Side-chain swaps in a minibinder against carbon monoxide dehydrogenase

The target was carbon monoxide dehydrogenase from Pseudomonadota, possibly a single domain of it: MEIEKNVTLPGTPEQVWALLLDPAVMGDCVPGMESIEVVSDVEYVAVMKVKFSFISAKFKLRTKIVEQHPPTFLRSEGTGEDAAVASSLKQRSDISLAAVEGGTALGMKVKVEILGRLGTFGLSAVKTKADRLWDEFCANLGSRLAPSQAQAAG

The starting minibinder was: SPDEEEYEKVKEILLRKLSGEEAREFAAKEKALRAKGLDSQQIAFALMEDRFKKKLIEAIAEYEAQQ

Every structure and outcome described here came from computational prediction, and no binding was measured.

1. The first design put isoleucine in place of Gln41 and aspartate in place of Phe45, both on binder helix 3, and the pair was expected to hurt. Gln41 had rested against target Ile55 and hydrogen-bonded to the Ser56 backbone, while Phe45 had covered target Ile55, Val85 and Arg117. The variant could not be placed reliably, so its contacts were unknown. Losing a hydrogen bond and bringing a charge to a greasy patch were both plausible costs. The starting sequence remained the baseline.

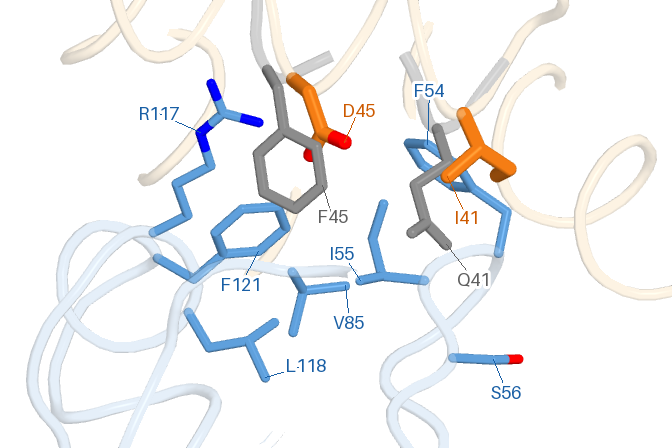
Isoleucine in place of Gln41 and aspartate in place of Phe45, overlaid on the earlier pose near target Ile55, Ser56, Val85 and Arg117, with old side chains gray, new ones orange and target residues blue. These views use one predicted model apiece and draw its polar contacts as dashes; the discussion ignores those that don't recur across predictions.

2. Isoleucine in place of binder Gln41, this time alone, was also expected to hurt. Again no trustworthy pose emerged. An isoleucine side chain cannot hydrogen-bond to the backbone of target Ser56, which suggested that the glutamine amide mattered even beside the hydrophobic Ile55. Gln41 stayed.

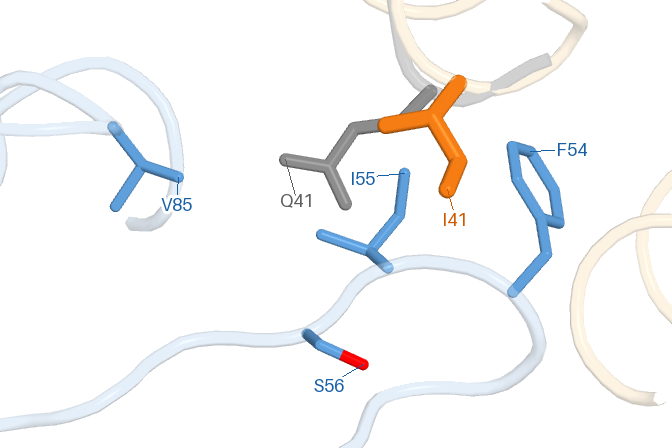
Isoleucine in place of Gln41, overlaid on the earlier pose near target Ile55 and Ser56.

3. Leucine in place of Ile57, on binder helix 4, was expected to make little difference. Isoleucine had touched target Thr120 and Phe121, whereas leucine reached only Phe121. Either aliphatic side chain apparently suited the aromatic ring, and the Thr120 contact looked dispensable. The baseline was unchanged.

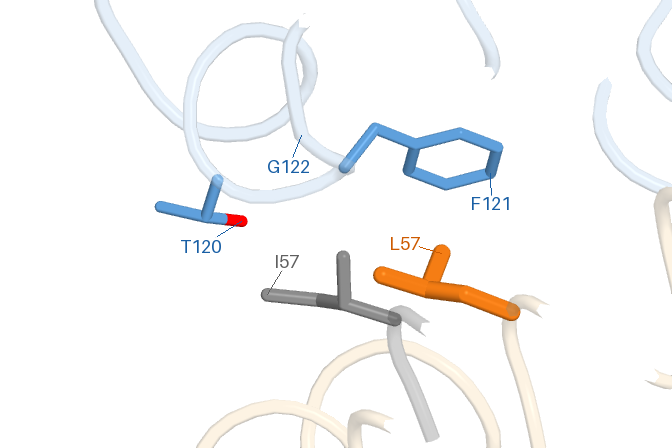
Leucine in place of Ile57, with target Thr120, Phe121 and Gly122.

4. The next design combined leucine in place of Glu6, on binder helix 1, with serine in place of Glu64, on helix 4. Together they were expected to hurt. Glu6 had formed a salt bridge with target Lys51 and touched Ser53, and Glu64 had lain against target Phe52 while hydrogen-bonding to the Ser53 backbone. With no dependable pose for the variant, the cost could not be traced to either lost glutamate. Neither swap was kept.

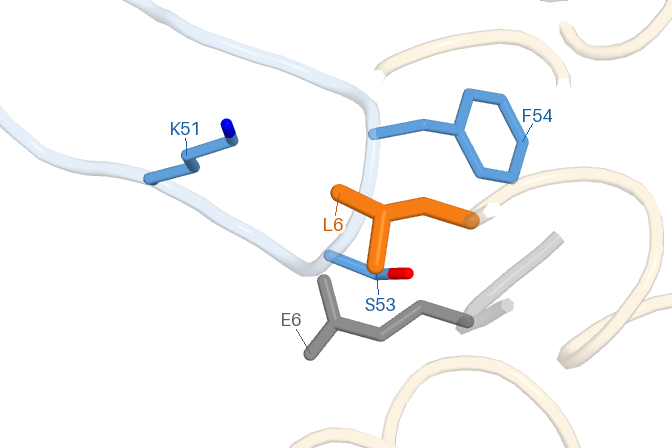
Leucine in place of Glu6, with target Lys51, Ser53 and Phe54.

5. On binder helix 1, phenylalanine in place of Asp3 and valine in place of Tyr7 were expected to hurt. Asp3 had paired with target Lys51, and both original residues had leaned on target Phe54. The new arrangement was too uncertain to read. Valine is shorter than tyrosine and less comfortable in a helix, which may have contributed, but the swaps were not separated. Both were dropped.

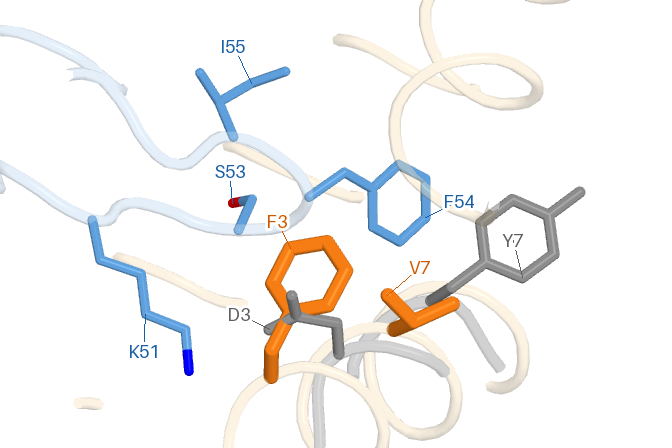
Phenylalanine in place of Asp3 and valine in place of Tyr7, with target Lys51 and Phe54.

6. Methionine in place of Ala61, on binder helix 4, was expected to help. Alanine had made no consistent contact, while methionine reached Ala125 and Thr128 on a target helix. Nearby, binder Glu64 gained a salt bridge with target Lys129, and binder Ile57 let go of target Thr120. The long, flexible side chain probably covered surface that a methyl group had left bare. This design became the baseline.

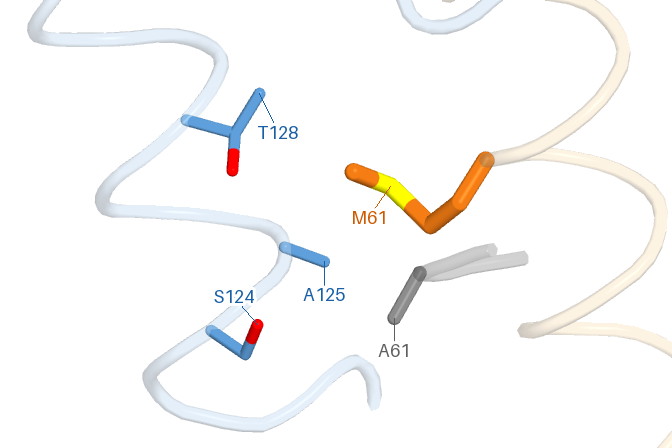
Methionine in place of Ala61, with target Ser124, Ala125 and Thr128.

7. With glutamine in place of both Glu6 and Ala65, the binder was expected to do about as well as the baseline. Gln6 gave up the salt bridge to target Lys51, stayed against Ser53, and exchanged packing on Phe54 for a hydrogen bond to its backbone. On helix 4, Ala65 had only grazed target Arg132, and Gln65 found no lasting partner. The new hydrogen bond may have offset the lost charge pair. Neither swap was carried forward.

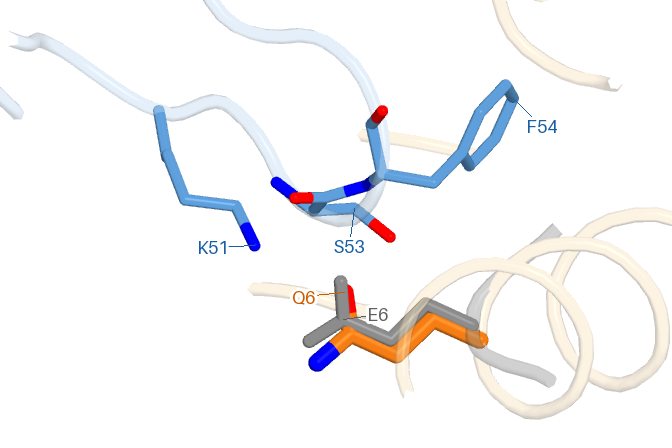
Glutamine in place of Glu6, with target Lys51, Ser53 and Phe54.

8. Tyrosine in place of Met48, on binder helix 3, was expected to hurt. Both side chains sat against target Phe121, but with tyrosine the salt bridge between binder Glu64 and target Lys129 disappeared. The local contact did not explain the result, although a stiff, bulky ring might have shifted how the helices sat on the target. Met48 was retained.

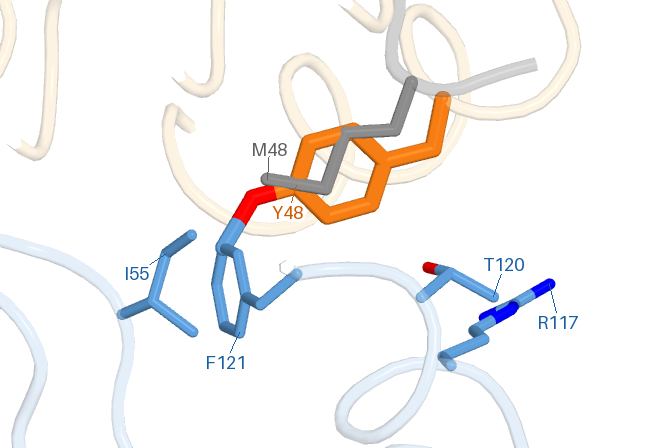
Tyrosine in place of Met48, with target Ile55, Arg117, Thr120 and Phe121.

9. Alanine in place of Ile60 and serine in place of Tyr63, both on binder helix 4, were expected to hurt badly. Ile60 had spanned target Phe52 and Phe121, and Tyr63 had rested on target Ser53. The prediction gave no reliable placement for the variant. Shrinking both side chains probably stripped away important packing, though the share belonging to each was unknown. The baseline stood.

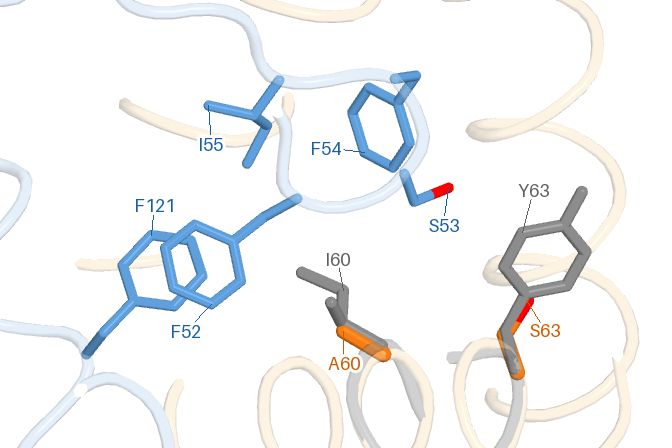
Alanine in place of Ile60 and serine in place of Tyr63, overlaid on the earlier pose near target Phe52, Ser53 and Phe121.

10. Glycine in place of Ala44, on binder helix 3, was expected to help a great deal. Alanine had pressed against target Phe54 and Ile55, which glycine only brushed. Meanwhile target Phe54 gained a contact with binder Ile60 and lost its contact with binder Ser40. Glycine usually costs helix stability, so a reasonable inference was that removing the methyl group gave the target loop room to settle toward helix 4. Gly44 joined Met61 in the baseline.

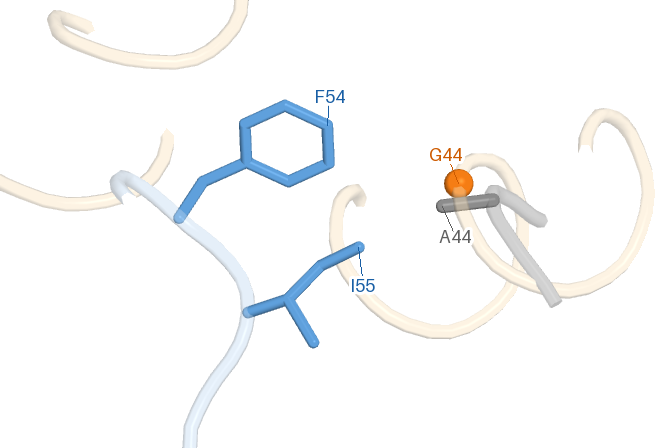
Glycine in place of Ala44, with target Phe54 and Ile55.

11. Aspartate in place of binder Glu6 was expected to hurt. Glutamate had bridged to target Lys51 and touched Ser53, whereas aspartate met only Phe54. Binder Met48 also picked up target Ile55. Since the design containing Gln6 had lost the same salt bridge without an evident penalty, reach may have mattered more than charge here: glutamate and glutamine are both a carbon longer than aspartate. Glu6 stayed.

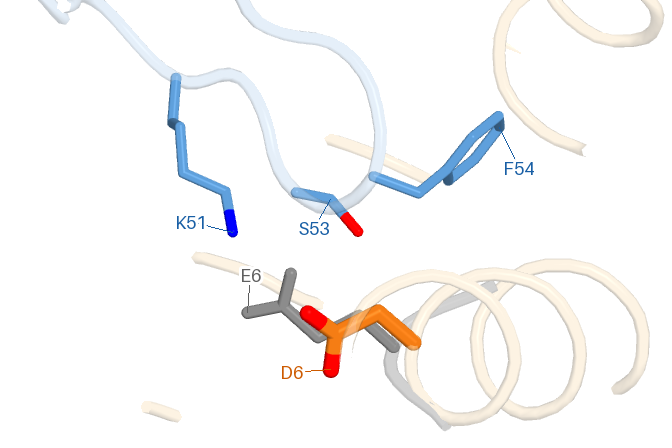
Aspartate in place of Glu6, with target Lys51, Ser53 and Phe54.

12. This design carried aspartate in place of Tyr7, on binder helix 1, and arginine in place of Glu49, on helix 3. It was expected to hurt severely. Position 7 left target Phe54 for a salt bridge with Lys51, and binder Val10 lost Phe54 too. Binder Asp3 and Glu6 now merely touched Lys51, with Asp3 pairing instead with target Lys49. Where Glu49 had skimmed target Arg117, Arg49 brought a like charge close to it. Uncovering Phe54 and repelling Arg117 could both have contributed, and the design was discarded.

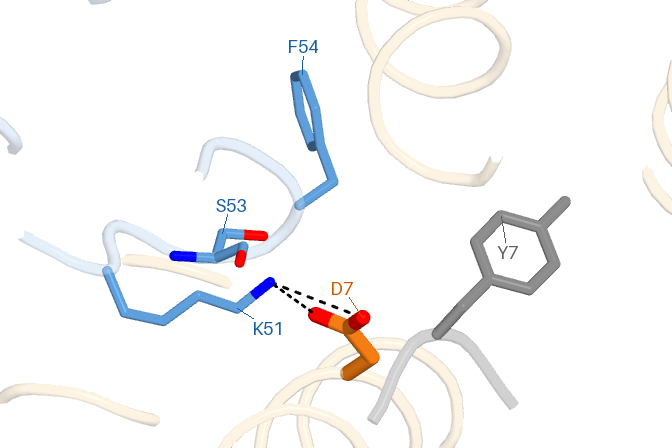
Aspartate in place of Tyr7, with target Lys51, Ser53 and Phe54.

13. Phenylalanine in place of binder Gly44, together with glutamine in place of Glu64, was expected to hurt greatly. Phe44 contacted target Phe54, Ile55 and Phe121. Gln64 lay against target Phe52 and Ser53 but lacked the glutamate's salt bridge to Lys129 and its hydrogen bonds with Ser53 and Arg132. Binder Asp3, Glu6 and Ile60 gained contacts on the target's Ser53–Phe54 loop, while binder Glu6, Lys53 and Met61 lost their links to target Lys51, Thr120 and Thr128, respectively. The large ring may have wedged the interface out of position, but the lost charge was also a candidate. Neither swap was kept.

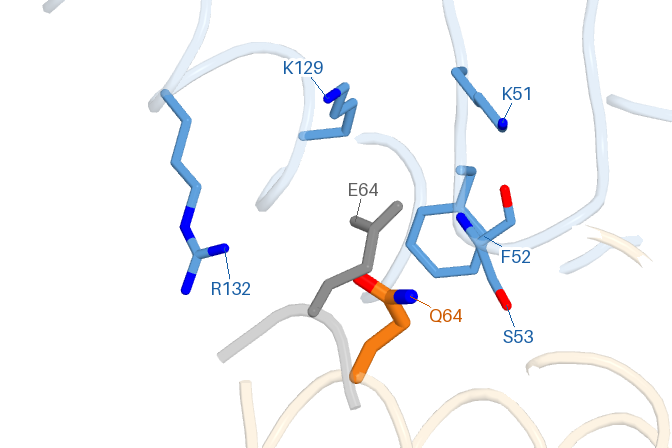
Glutamine in place of Glu64, with target Phe52, Ser53, Lys129 and Arg132.

14. Proline in place of Asp3, near the start of binder helix 1, and arginine in place of Lys53, on helix 4, were jointly expected to help. Pro3 gave up the salt bridge to target Lys51 and made only glancing contact with Phe54. Arg53 hydrogen-bonded to the backbone of target Thr120, a residue the lysine had simply rested against. Proline is often tolerated in a helix's first turn, and arginine is a versatile hydrogen-bond donor, so either might have been responsible. Both entered the baseline.

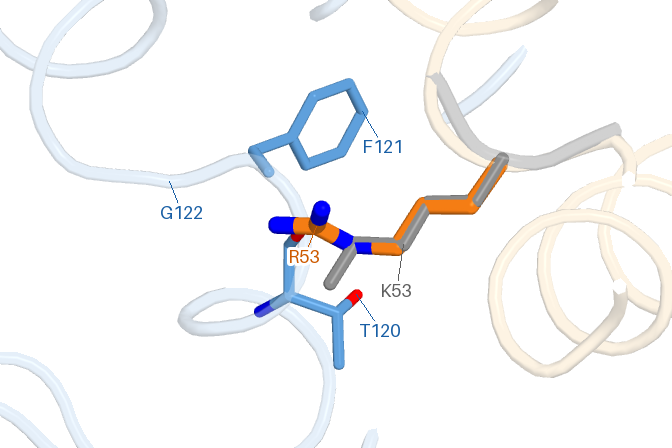
Arginine in place of binder Lys53, with target Thr120, Phe121 and Gly122.

15. For valine in place of Ser40, on binder helix 3, no real change was expected. Valine made fuller contact with target Phe54 than the serine had. That ring already had several binder neighbors, so more cover perhaps added little. Ser40 remained.

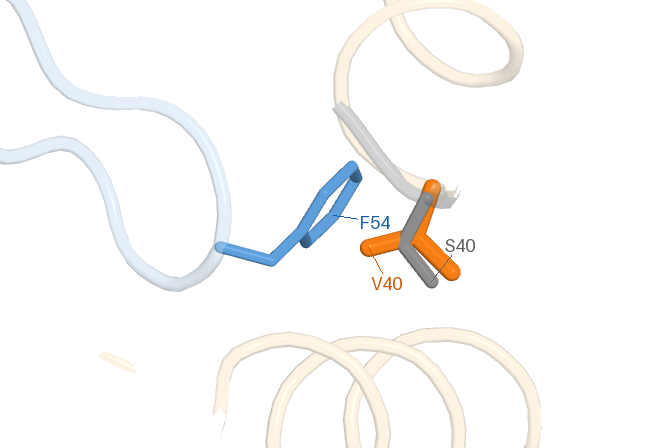
Valine in place of Ser40, with target Phe54.

16. Glutamine in place of binder Glu64, now by itself, was expected to hurt. It preserved the packing on target Phe52 and the hydrogen bond to the Ser53 backbone, but lost the Lys129 salt bridge and the backbone hydrogen bond to Arg132. New hydrogen bonds from binder Glu6 to target Ser53 and the Phe54 backbone apparently did not compensate. Because glutamine and glutamate are so alike in shape, the result pointed to the charge, and Glu64 was retained.

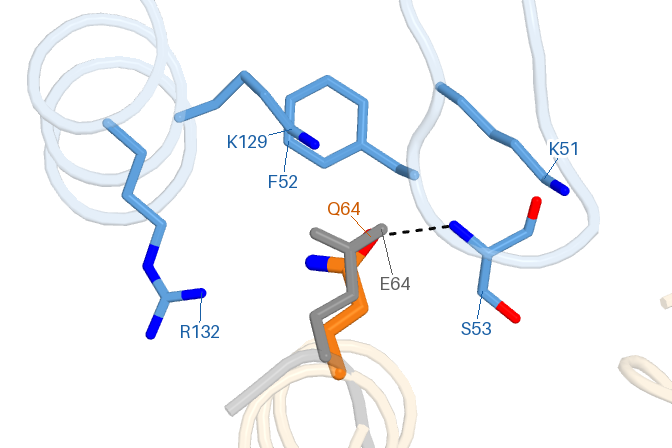
Glutamine in place of Glu64, shown beside target Phe52, Ser53, Lys129 and Arg132.

17. Proline in place of binder Ser40 and arginine in place of Glu64 were expected to hurt by a wide margin. Like the serine, Pro40 hardly reached target Phe54. Arg64 lost the glutamate's interactions and set a positive charge beside target Lys129 and Arg132. Binder Ile60 came away from target Phe52 and Phe121, and binder Met61 from Phe52. Repulsion dislodging helix 4 was the likeliest reading, although an effect of the proline could not be excluded. The baseline did not change.

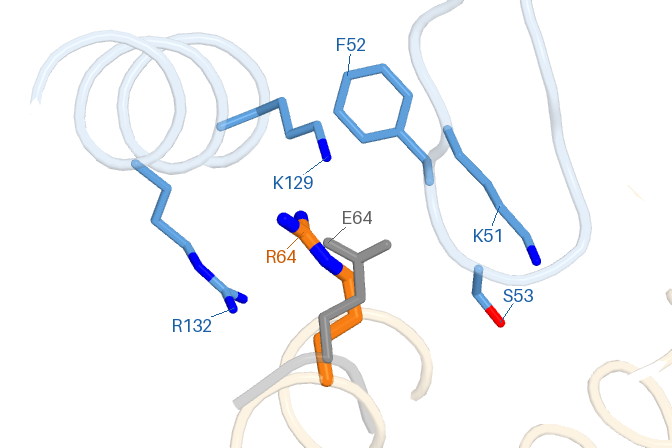
Arginine in place of Glu64, with target Phe52, Ser53, Lys129 and Arg132.

The best overall was design 14, which was predicted to bind far better than the start and had a confidently modelled interface. It carried proline in place of Asp3, glycine in place of Ala44, arginine in place of Lys53 and methionine in place of Ala61.

Its sequence was: SPPEEEYEKVKEILLRKLSGEEAREFAAKEKALRAKGLDSQQIGFALMEDRFRKKLIEAIMEYEAQQ

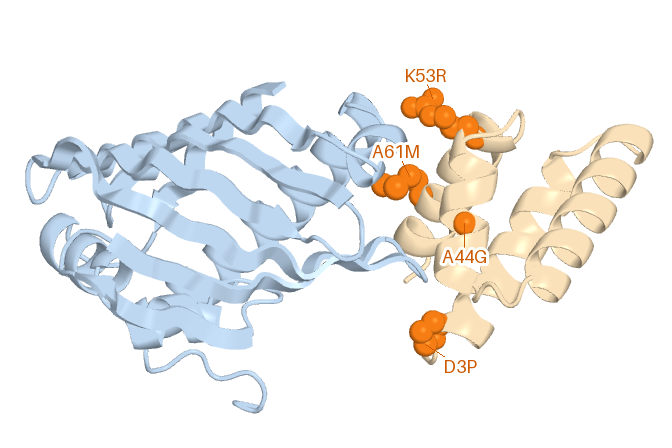
The whole final complex, with the target pale blue, the binder pale orange and the side chains that differ from the start as orange spheres.

The predictions favored a hydrophobic cradle for target Phe52, Phe54, Ile55 and Phe121. Binder Tyr7, Val10, Phe45, Met48, Ile57 and Ile60 supplied it, with Tyr63 against target Ser53 and Met61 extending the packing to target Ala125 and Thr128. Fit seemed to count for more than bulk: binder position 44 did best as glycine, 48 preferred methionine to tyrosine, 57 accepted leucine, and 61 gained from a long nonpolar side chain.

Around that core, the predictions favored glutamine at binder position 41 for the backbone of target Ser56, a polar side chain of glutamate's length at 6, and a negative charge at 64 facing target Lys129 and Arg132. In the final model, binder Glu49 also paired with target Arg117, and binder Arg53 bonded to the target's Thr120 backbone, though its benefit was seen only alongside Pro3.

They disfavored isoleucine at binder position 41, aspartate at 6 and a neutral amide at 64. On the less specific evidence of paired swaps, they also argued against a large ring at 44, smaller side chains at 7, 45, 60 and 63, and positive charges at 49 or 64, where the target was already basic.